# Substitutions in an antibody Fv against crayfish molt-inhibiting hormone

Target, molt-inhibiting hormone from Procambarus clarkii: RYVFEECPGVMGNRAVHGKVTRVCEDCYNVFRDTDVLAGCRKGCFSSEMFKLCLLAMERVEEFPDFKRWIGILNA

Starting Fv: VH: QVQLVQSGAEVKKPGASVKVSCKASGYDLSSYVLNWVRQAPGQGLEWMGWIFSKLGLTDYAQKVQGRVTMTADTSTSTAYMDLRSLRSDDTAVYYCARESSDGRTQALDVWGQGTTVTVSS VL: DIVMTQTPLSLSVTPGQPASISCKSSQSIDKNELWDSVYWYLQKPGQPPQLLIYEISNRASGVPDRFSGSGSGTDFTLKISRVEAEDVGIYYCMQDTESPYTFGQGTKVEIK

Folding the sequences together gives this model.
């Protein structure tokens, strides 16, 4: 799926976009649920499912950085 | 209609346990975060924790950590809150409340009717 | 823990008059954070709480437009432009910025 239409701030931030995309892919690989993947990516990753995925993968310590990056991608 | 229906009132002695049920209808219980909130007589609201069964996640308020277990049975669309080692200050009305899917955050848009738990010696 | 402090704790209002309820948080809640917010609930007599306002200023479905929320930083406000008899009850603000999620102590609104 092409994601530029969902993330207004992706230009110049493709490395960040790759990092957040990887979180949702890793979450899907653990839970094998398409609603999880869709929910994780919803709103250019600005979703509670994204945070829940980090929690489920024991990566909640990374969330402050991801919050900042997702804020940039939604700008 | 989206609805949460809770089990009936309970009277317990200190040291006992209580298990409150919350049956969901009109939506998929596993797809929404479900919170538990209690209210002591004449007091305000106190958050106890939430469960998100799709990912096997729970978060409990520190005050009840170690005494509470929140579970869900998706085959019966029923969530449970098990509170152990009851004390008189656990006397409260206990609510289950569903988080809305429309937000990024904990908007509790559907509430159960409440279950009164009385702990007295 | 983030403490949410409501003022006033009790409010008597003549029907049709405005009411304003303040909620102050012990820590800043950034309006621009995508996951951190403030909510308002109404508990009518004998009923469970019901959602009025989510994400500081958005009315929940079915909530009349006489209810409005605003605020930033540590200061948040719920306003009722014209109080009606059905608005009586206890109003609570809540934060979900960090666990444990915490409510204000409540503001009882009555008709005089």
């Amino acid at each position: 799926r092409y994601v530029f239409e969902e993330c207004p701030g992706v230009m110049g931030n493709r490395a960040v976009h790759g990092k957040v995309t990887r979180v949702c892919e890793d979450c899907y690989n653990v839970f094998r649920d398409t609603d999880v993947l869709a929910g994780c990516r919803k709103g250019c990753f600005s979703s509670e499912m994204f945070k829940l995925c980090l929690l489920a993968m024991e990566r909640v310590e990374e969330f402050p950085d991801f919050k900042r990056w997702i804020g940039i991608l939604n700008a | 209609q989206v609805q949460l229906v809770q089990s009936g009132a309970e009277v317990k002695k200190p040291g006992a346990s209580v298990k409150v049920s919350c049956k969901a209808s009109g939506y998929d219980l596993s797809s929404y975060v479900l919170n538990w909130v209690r209210q002591a007589p004449g007091q305000g609201l106190e958050w106890m924790g939430w469960i998100f069964s799709k990912l096997g996640l729970t978060d409990y308020a520190q005050k009840v950590q170690g005494r509470v277990t929140m579970t869900a049975d998706t085959s019966t669309s029923t969530a449970y809150m098990d509170l152990r080692s009851l004390r008189s200050d656990d006397t409260a009305v206990y609510y289950c409340a569903r988080e809305s899917s429309d937000g990024r955050t904990q908007a509790l848009d559907v509430w159960g009717q409440g279950t009164t738990v009385t702990v007295s010696s | 823990d983030i403490v949410m402090t409501q003022t006033p704790l009790s409010l008597s209002v003549t029907p049709g008059q405005p009411a304003s309820i303040s909620c102050k948080s012990s820590q800043s809640i950034d309006k621009n954070e995508l996951w951190d917010s403030v909510y308002w609930y109404l508990q009518k007599p004998g009923q469970p709480p019901q959602l009025l306002i989510y994400e500081i200023s958005n009315r929940a479905s079915g909530v009349p437009d006489r209810f409005s929320g605003s605020g930033s930083g540590t200061d948040f406000t719920l306003k009722i432009s014209r109080v009606e008899a059905e608005d009586v009850g206890i109003y609570y603000c809540m934060q979900d910025t960090e666990s444990p999620y915490t409510f204000g102590q409540g503001t009882k609104v009555e008709i005089k």

The site was largely helical. Heavy-chain CDR-H2 covered a hydrophobic patch around target Met49, Leu52 and Leu55, CDR-H3 lay by target Ser46 and Glu48, and light-chain CDR-L1 reached target Lys67 and Ile70. Numbering is sequential along each chain.

Every structure and binding outcome described here was computed rather than measured.

## Step 1: heavy-chain Lys54Arg

Heavy-chain Lys54 lay against target Asp33 and Val36, forming a salt bridge with the aspartate. Arginine was predicted to be tolerated, without benefit, so the starting design stayed. It made the same contacts, as expected of another long, positive side chain.

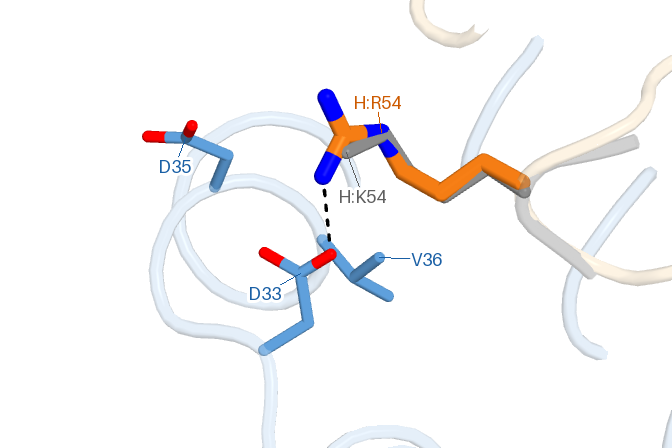
Heavy-chain Lys54Arg near target Asp33, Asp35 and Val36, with the old side chain gray, the new one orange and the target blue. Dashes in these pictures mark polar contacts in a single prediction; the text follows the consensus of the predictions, so the two can differ.

## Step 2: heavy-chain Ser101Pro/Arg104Pro/Thr105Ser, light-chain Asn32Asp

In CDR-H3, Arg104 hydrogen-bonded to target Ser46, while Ser101 and Thr105 grazed target Lys42 and Glu48, respectively. Light-chain Asn32 had no lasting contact.

The result was a predicted gain, and all four substitutions were carried forward. Heavy-chain Pro101 made backbone-to-backbone hydrogen bonds with target Glu48 and Met49 and rested against the methionine; the other three made little or no contact. Proline restricts backbone motion and may have preshaped the loop, though no substitution was tested alone.

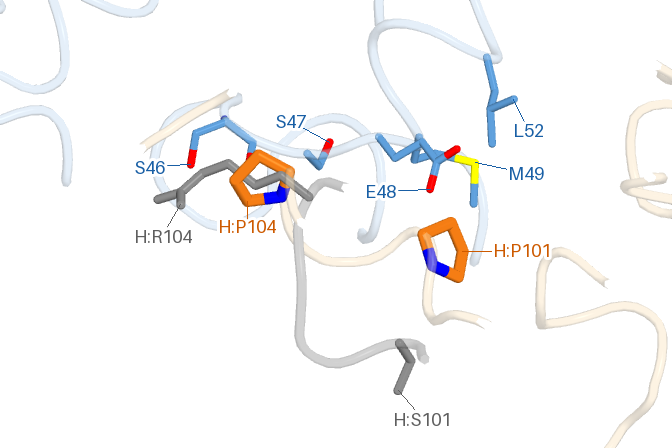
Heavy-chain Ser101Pro/Arg104Pro beside target Ser46 to Met49 and Leu52.

## Step 3: heavy-chain Pro101Leu, light-chain Trp35Tyr

The proline held the new backbone bonds, and the CDR-L1 tryptophan touched target Ser47, Lys67 and Ile70. The modelled interaction got weaker, and the pair was dropped. Tyrosine found several contacts, including bonds to the backbone of target Phe45 and Ser47, but leucine merely leaned on target Glu48. Losing the proline's backbone pairing was a plausible cause.

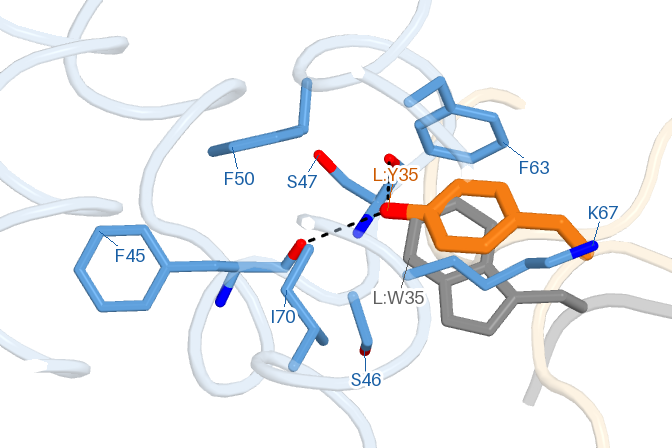
Light-chain Trp35Tyr among target Phe45, Ser47, Phe63 and Lys67.

## Step 4: heavy-chain Pro101Ser/Asp102Thr/Gly103Asn/Pro104Ser

In CDR-H3, Pro101 and Gly103 bonded to the target backbone, Asp102 touched target Lys42, and Pro104 skimmed the surface. Replacing them was predicted to diminish binding, so they stayed. Heavy-chain Thr102 took over the pairing with target Glu48 and Met49, and Asn103 met target Lys42 and Ser47. Without its prolines, the loop may have been harder to hold in shape.

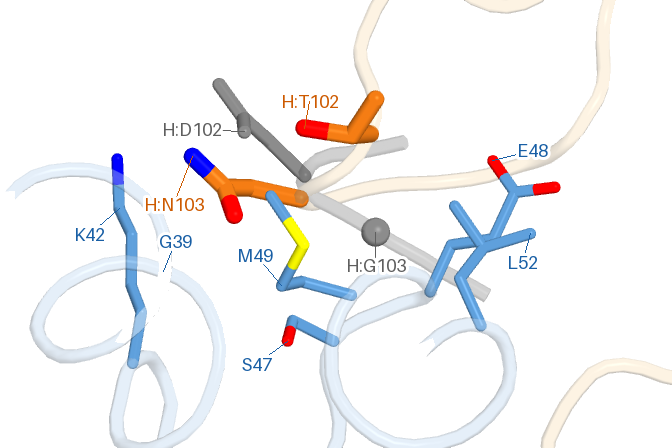
Heavy-chain Asp102Thr/Gly103Asn near target Lys42, Glu48 and Met49, with the old binder overlaid on the new pose.

## Step 5: heavy-chain Ser100Arg/Gly103His

The serine brushed target Glu48, and the glycine bonded to its backbone. By the model, this variant was less likely to bind, and it was discarded. Neither new residue gripped the target, and heavy-chain Pro101 lost its backbone bonds and packing, suggesting that added bulk displaced the loop.

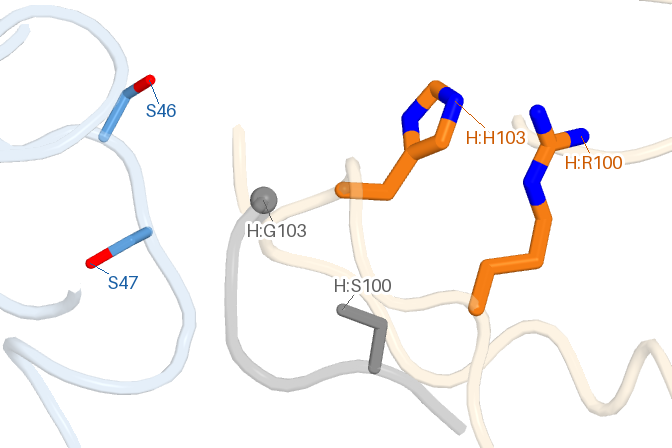
Heavy-chain Ser100Arg/Gly103His with target Ser46 and Ser47.

## Step 6: heavy-chain Gly103Asp

The same glycine, bonded to target Glu48, was now replaced alone. Predicted binding hardly moved, leaving step 2 as the best design so far. Aspartate gave up that bond and only grazed target Lys42. New links from the heavy-chain Asp102 backbone to target Lys42, and from heavy-chain Lys54 to target Asp35, may have compensated.

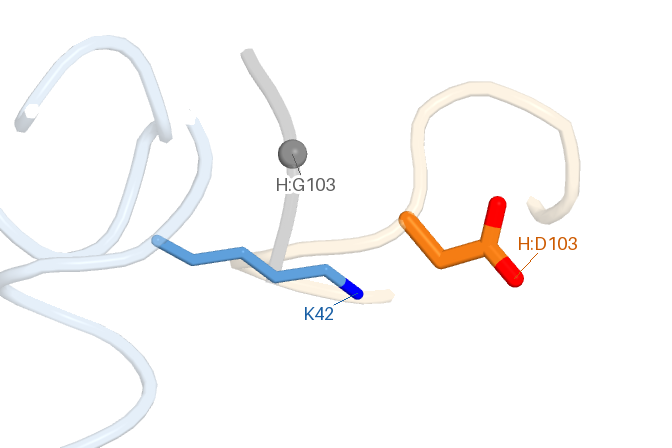
Heavy-chain Gly103Asp near target Lys42, with the old binder overlaid on the new pose.

## Step 7: heavy-chain Val33Ser/Glu99Arg/Pro101Asn/Gly103Pro

All four original residues lay near target Glu48: the CDR-H1 valine touched it lightly, the glutamate brought a like charge close, and the proline and glycine bonded to its backbone.

The set gave a predicted loss and was rejected. Serine hydrogen-bonded to target Glu48 and arginine formed a salt bridge with it, but the backbone-to-backbone pairing vanished, as did some CDR-H2 packing on target Leu55 and Ala56. The new polar contacts apparently could not cover that cost.

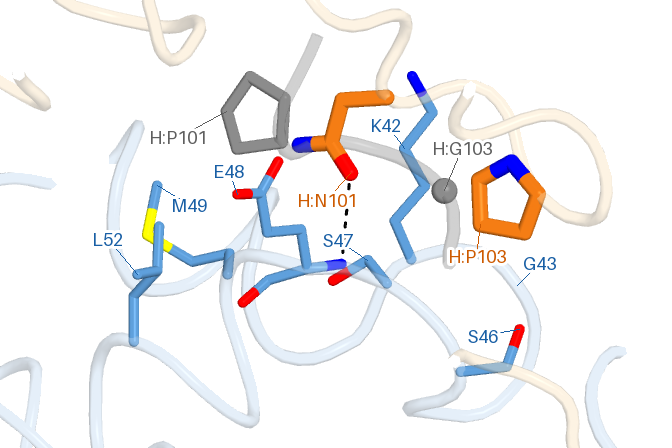
Heavy-chain Pro101Asn/Gly103Pro beside target Lys42, Ser47, Glu48 and Met49.

## Step 8: heavy-chain Lys54Gln/Leu57Lys/Ser100His, light-chain Leu34Asn

Heavy-chain Lys54 paired with target Asp33, Leu57 covered target Leu52, Leu55 and Ala56, and Ser100 grazed target Glu48. Light-chain Leu34 touched target Ser46. The combination was predicted to be severely damaging and was dropped. The Fv could not be placed reliably, so blaming a charge on the hydrophobic patch is only a reasonable guess.

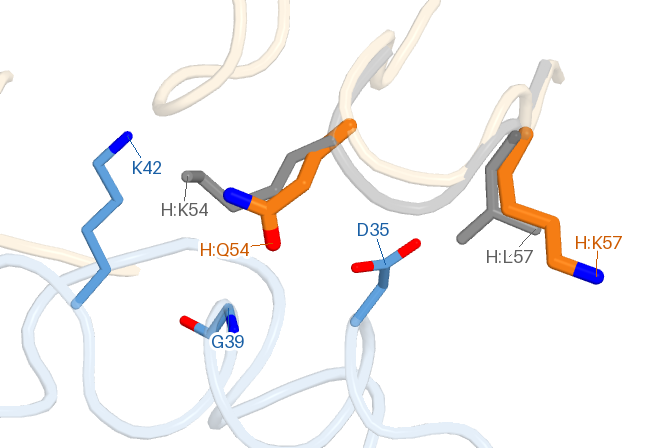
Heavy-chain Lys54Gln/Leu57Lys with target Asp35, Gly39 and Lys42, the old binder overlaid on the new pose.

## Step 9: heavy-chain Asp28Thr/Gly103Asp

Asp28 in CDR-H1 had no stable target contact, while Gly103 still bonded to target Glu48. A slight predicted gain made this the best design so far. Threonine stayed out of contact, and the heavy-chain Asp102 backbone again bonded to target Lys42. Since Gly103Asp alone had been neutral, the contacts did not clearly explain the small advantage.

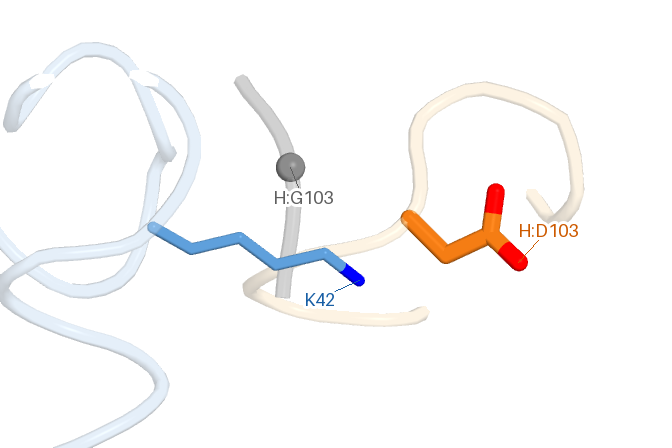
Heavy-chain Gly103Asp beside target Lys42, with the old binder superimposed on the new pose.

## Step 10: heavy-chain Lys54Phe/Leu57Phe, light-chain Leu34Asp/Trp35Lys

The heavy-chain pair contacted target Asp33 and the hydrophobic patch. Both light-chain residues touched target Ser46 and Ile70, with the tryptophan also reaching Phe63 and Lys67. The modelled interaction became far weaker, and nothing was kept. No trustworthy pose emerged; putting charges in place of two hydrophobic CDR-L1 residues may have contributed.

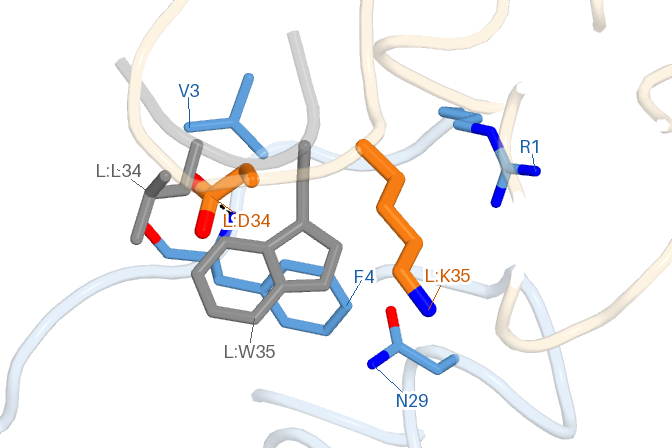
Light-chain Leu34Asp/Trp35Lys with target Arg1, Val3, Phe4 and Asn29, the old binder overlaid on the new pose.

## Step 11: heavy-chain Thr28Asp, light-chain Glu33Lys

The threonine had no regular partner, whereas the glutamate formed a salt bridge with target Lys67. The pair was predicted to be tolerated but was not adopted. The new lysine still lay against target Lys67 despite their like charges. That bridge therefore seemed dispensable, although a new one between heavy-chain Lys54 and target Asp35 could have masked a cost.

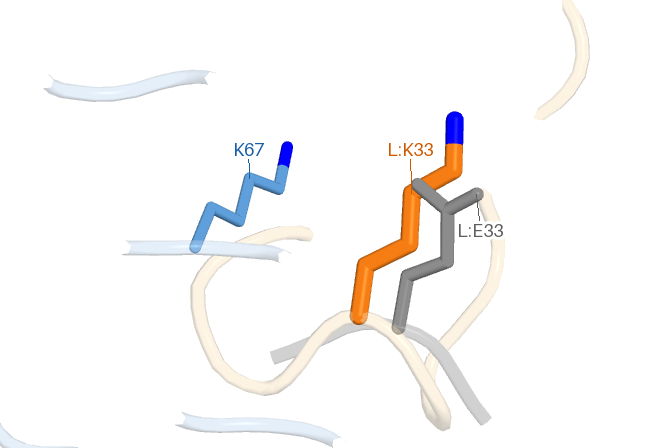
Light-chain Glu33Lys beside target Lys67.

## Step 12: light-chain Lys31Asn

This CDR-L1 lysine made no persistent contact. Predicted binding was essentially unchanged, and the step 9 design stood. Asparagine also stayed clear, while light-chain Asp30 replaced Glu33 in a salt bridge to target Lys67, suggesting that the loop's acidic residues could cover for one another.

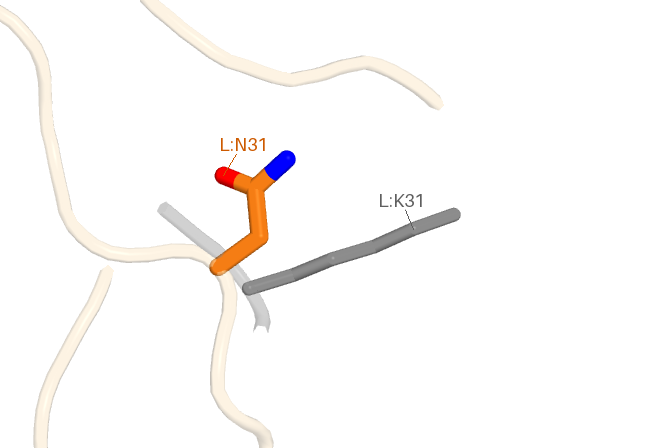
Light-chain Lys31Asn, with no target residue near enough to draw.

## Step 13: heavy-chain Lys54Ala, light-chain Glu33Trp

The lysine and glutamate formed salt bridges with target Asp33 and Lys67, respectively. Their replacement brought a predicted loss and was not kept. Tryptophan spread over target Ser46, Lys67, Ile70 and Gly71, but alanine scarcely reached target Asp33 or Val36. Given step 11, shortening the lysine seemed the likelier cause, though the tryptophan's bulk could also have mattered.

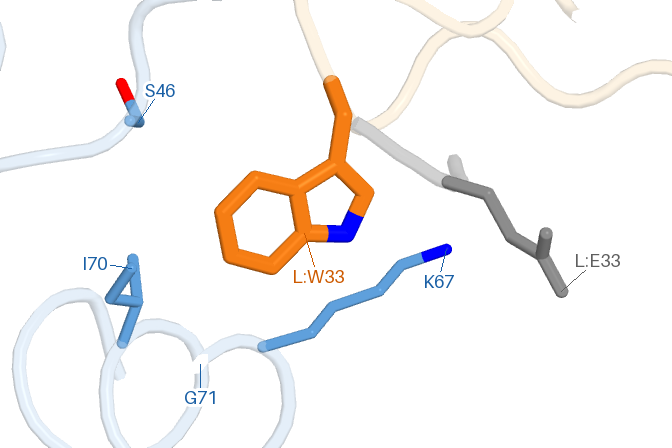
Light-chain Glu33Trp among target Ser46, Lys67, Ile70 and Gly71, with the old binder overlaid on the new pose.

## Step 14: heavy-chain Pro101Phe, light-chain Trp35Asn

The proline paired with the backbone of target Glu48 and Met49; the tryptophan bonded to that of Ser46 and Ser47 and packed broadly. The model made this variant much less likely to bind, and it was discarded. Its placement was too uncertain to read contacts, but losing loop rigidity and aromatic packing together was a possible cause.

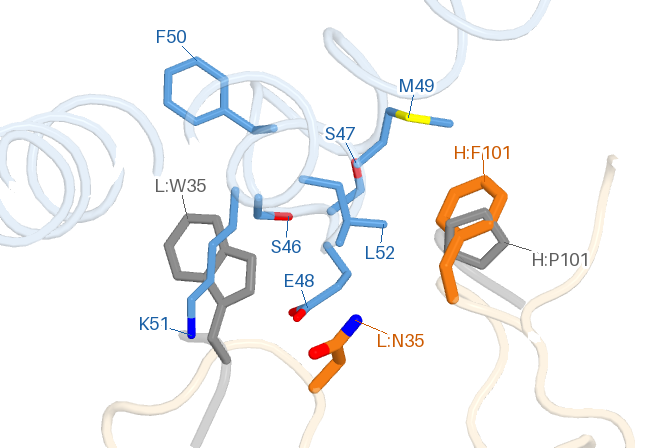
Heavy-chain Pro101Phe and light-chain Trp35Asn with target Ser46 to Leu52.

## Step 15: heavy-chain Lys54Gly/Pro101Val, light-chain Glu33Asn/Thr97Val

The lysine and glutamate held their salt bridges, the proline held its backbone pairing, and the CDR-L3 threonine grazed target Lys51. A large predicted loss ruled the set out. Heavy-chain Gly54 and light-chain Val97 made no stable contact, heavy-chain Val101 bonded to target Ser47 and Glu48 but not Met49, and light-chain Asn33 only hydrogen-bonded to target Lys67. Several losses probably added up.

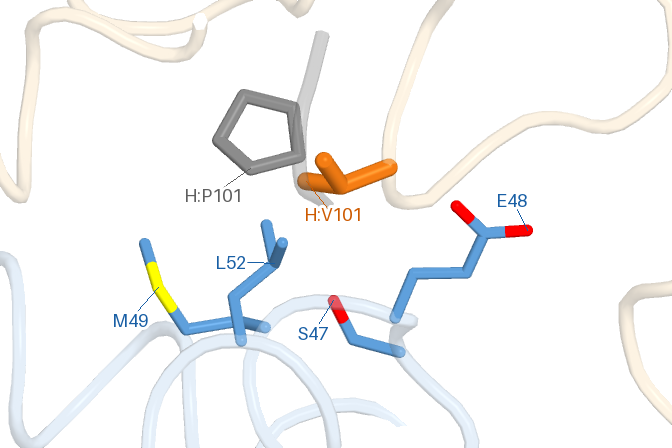
Heavy-chain Pro101Val near target Ser47, Glu48, Met49 and Leu52.

## Step 16: heavy-chain Thr28Asp/Leu29Phe/Pro101Asn, light-chain Glu33Lys

Neither CDR-H1 residue engaged the target, while the proline bonded to target Glu48 and Met49 and the glutamate to target Lys67. These substitutions were predicted to diminish binding sharply and were dropped. Asparagine lost the backbone pairing, and lysine only brushed target Arg68. Because step 11 had tolerated two of the changes, suspicion fell on Pro101Asn, with Leu29Phe not excluded.

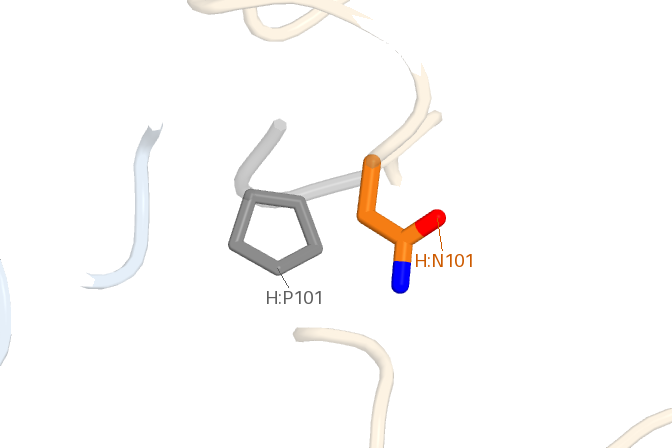
Heavy-chain Pro101Asn, with the old binder overlaid on the new pose and no target residue near enough to draw.

## Step 17: heavy-chain Phe52Tyr

This CDR-H2 ring rested on target Met49 and Leu52. The substitution was neutral in the model, so phenylalanine stayed. Tyrosine covered the same residues, suggesting that the ring did the work and the hydroxyl added little.

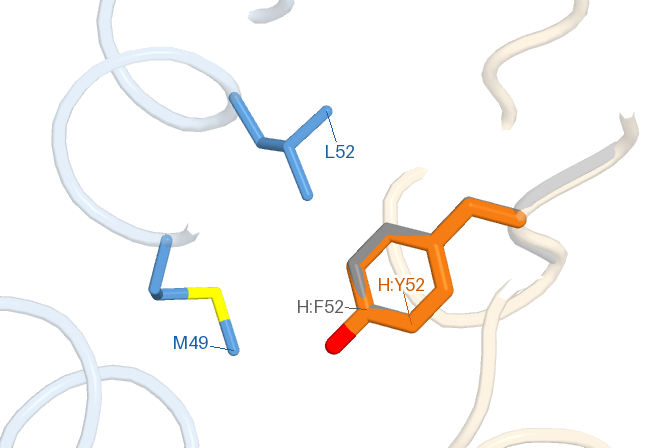
Heavy-chain Phe52Tyr against target Met49 and Leu52.

## Step 18: heavy-chain Glu99Ala

In the best design so far, this CDR-H3 glutamate had no consistent target contact. Alanine was predicted to boost binding and was carried forward. It made no contact either, so direct interactions did not explain the gain. The glutamate had sat near target Glu48 in earlier models, and removing it may have eased repulsion. Arginine had also removed that charge in step 7, but other substitutions there obscured its effect.

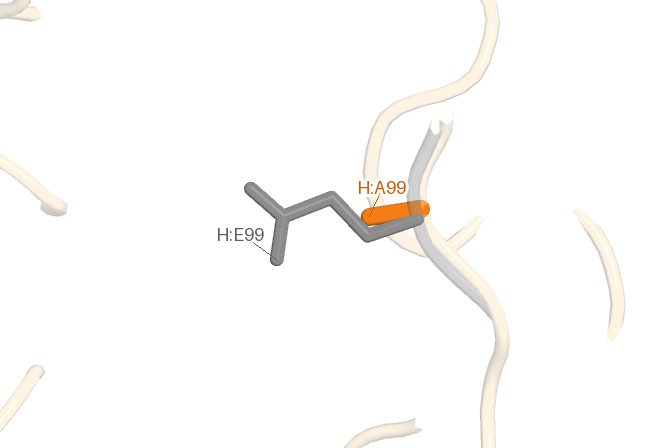
Heavy-chain Glu99Ala, with no target residue close enough to show.

## Step 19: light-chain Trp35Gln

The tryptophan now bonded to the backbone of target Ser46 and Ser47 and packed against residues including Phe50, Lys51, Lys67 and Ile70. Glutamine was predicted to be tolerated, with no advantage, and was not adopted. It covered less surface but hydrogen-bonded to target Glu48. New salt bridges, from heavy-chain Asp102 to target Lys42 and light-chain Asp30 to target Lys67, may have made up the difference.

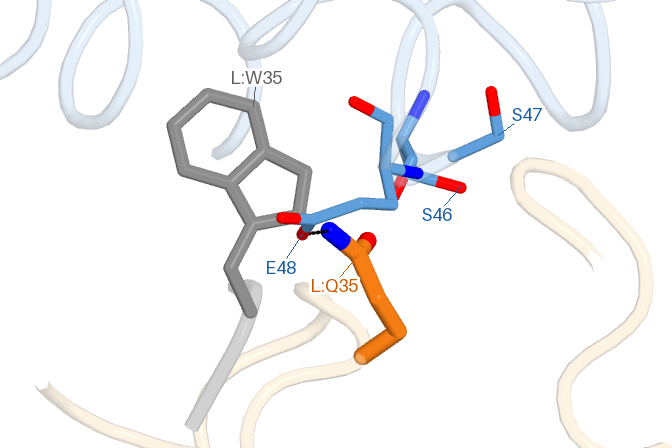
Light-chain Trp35Gln near target Ser46, Ser47 and Glu48, with the old binder overlaid on the new pose.

## The final design and what the target favors

The overall best came from step 18. It carried heavy-chain Asp28Thr/Glu99Ala/Ser101Pro/Gly103Asp/Arg104Pro/Thr105Ser and light-chain Asn32Asp. Its interface was confidently modelled, with a large predicted gain over the start.

Final Fv: VH: QVQLVQSGAEVKKPGASVKVSCKASGYTLSSYVLNWVRQAPGQGLEWMGWIFSKLGLTDYAQKVQGRVTMTADTSTSTAYMDLRSLRSDDTAVYYCARASPDDPSQALDVWGQGTTVTVSS VL: DIVMTQTPLSLSVTPGQPASISCKSSQSIDKDELWDSVYWYLQKPGQPPQLLIYEISNRASGVPDRFSGSGSGTDFTLKISRVEAEDVGIYYCMQDTESPYTFGQGTKVEIK

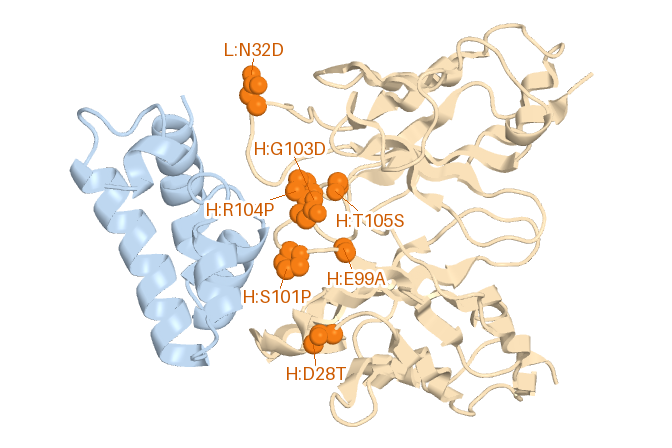
The final complex, with the target pale blue, the binder pale orange and side chains that differ from the start as orange spheres.

The predictions favored hydrophobic cover for the patch around target Met49, Leu52 and Leu55, supplied by heavy-chain Trp50, Phe52 (or tyrosine), Leu55 and Leu57. At its edge, they favored lysine or arginine at heavy-chain 54, facing target Asp33. In CDR-H3, they preferred Pro101 paired with the backbone of target Glu48 and Met49, Asp102 against target Lys42, and a small, neutral residue at 99. Every variant that gave up Pro101 was predicted to be weaker, although each carried other substitutions.

On the light chain, the favored design set Leu34 and Trp35 against target Ser46 and Ile70, with acidic residues around target Lys67. This side appeared more forgiving, accepting glutamine at 35 or loss of the Glu33 salt bridge.

Judging from combined substitutions, the predictions argued against loosening or crowding CDR-H3, removing the positive side chain at heavy-chain 54, and putting charges in place of the hydrophobic contact residues.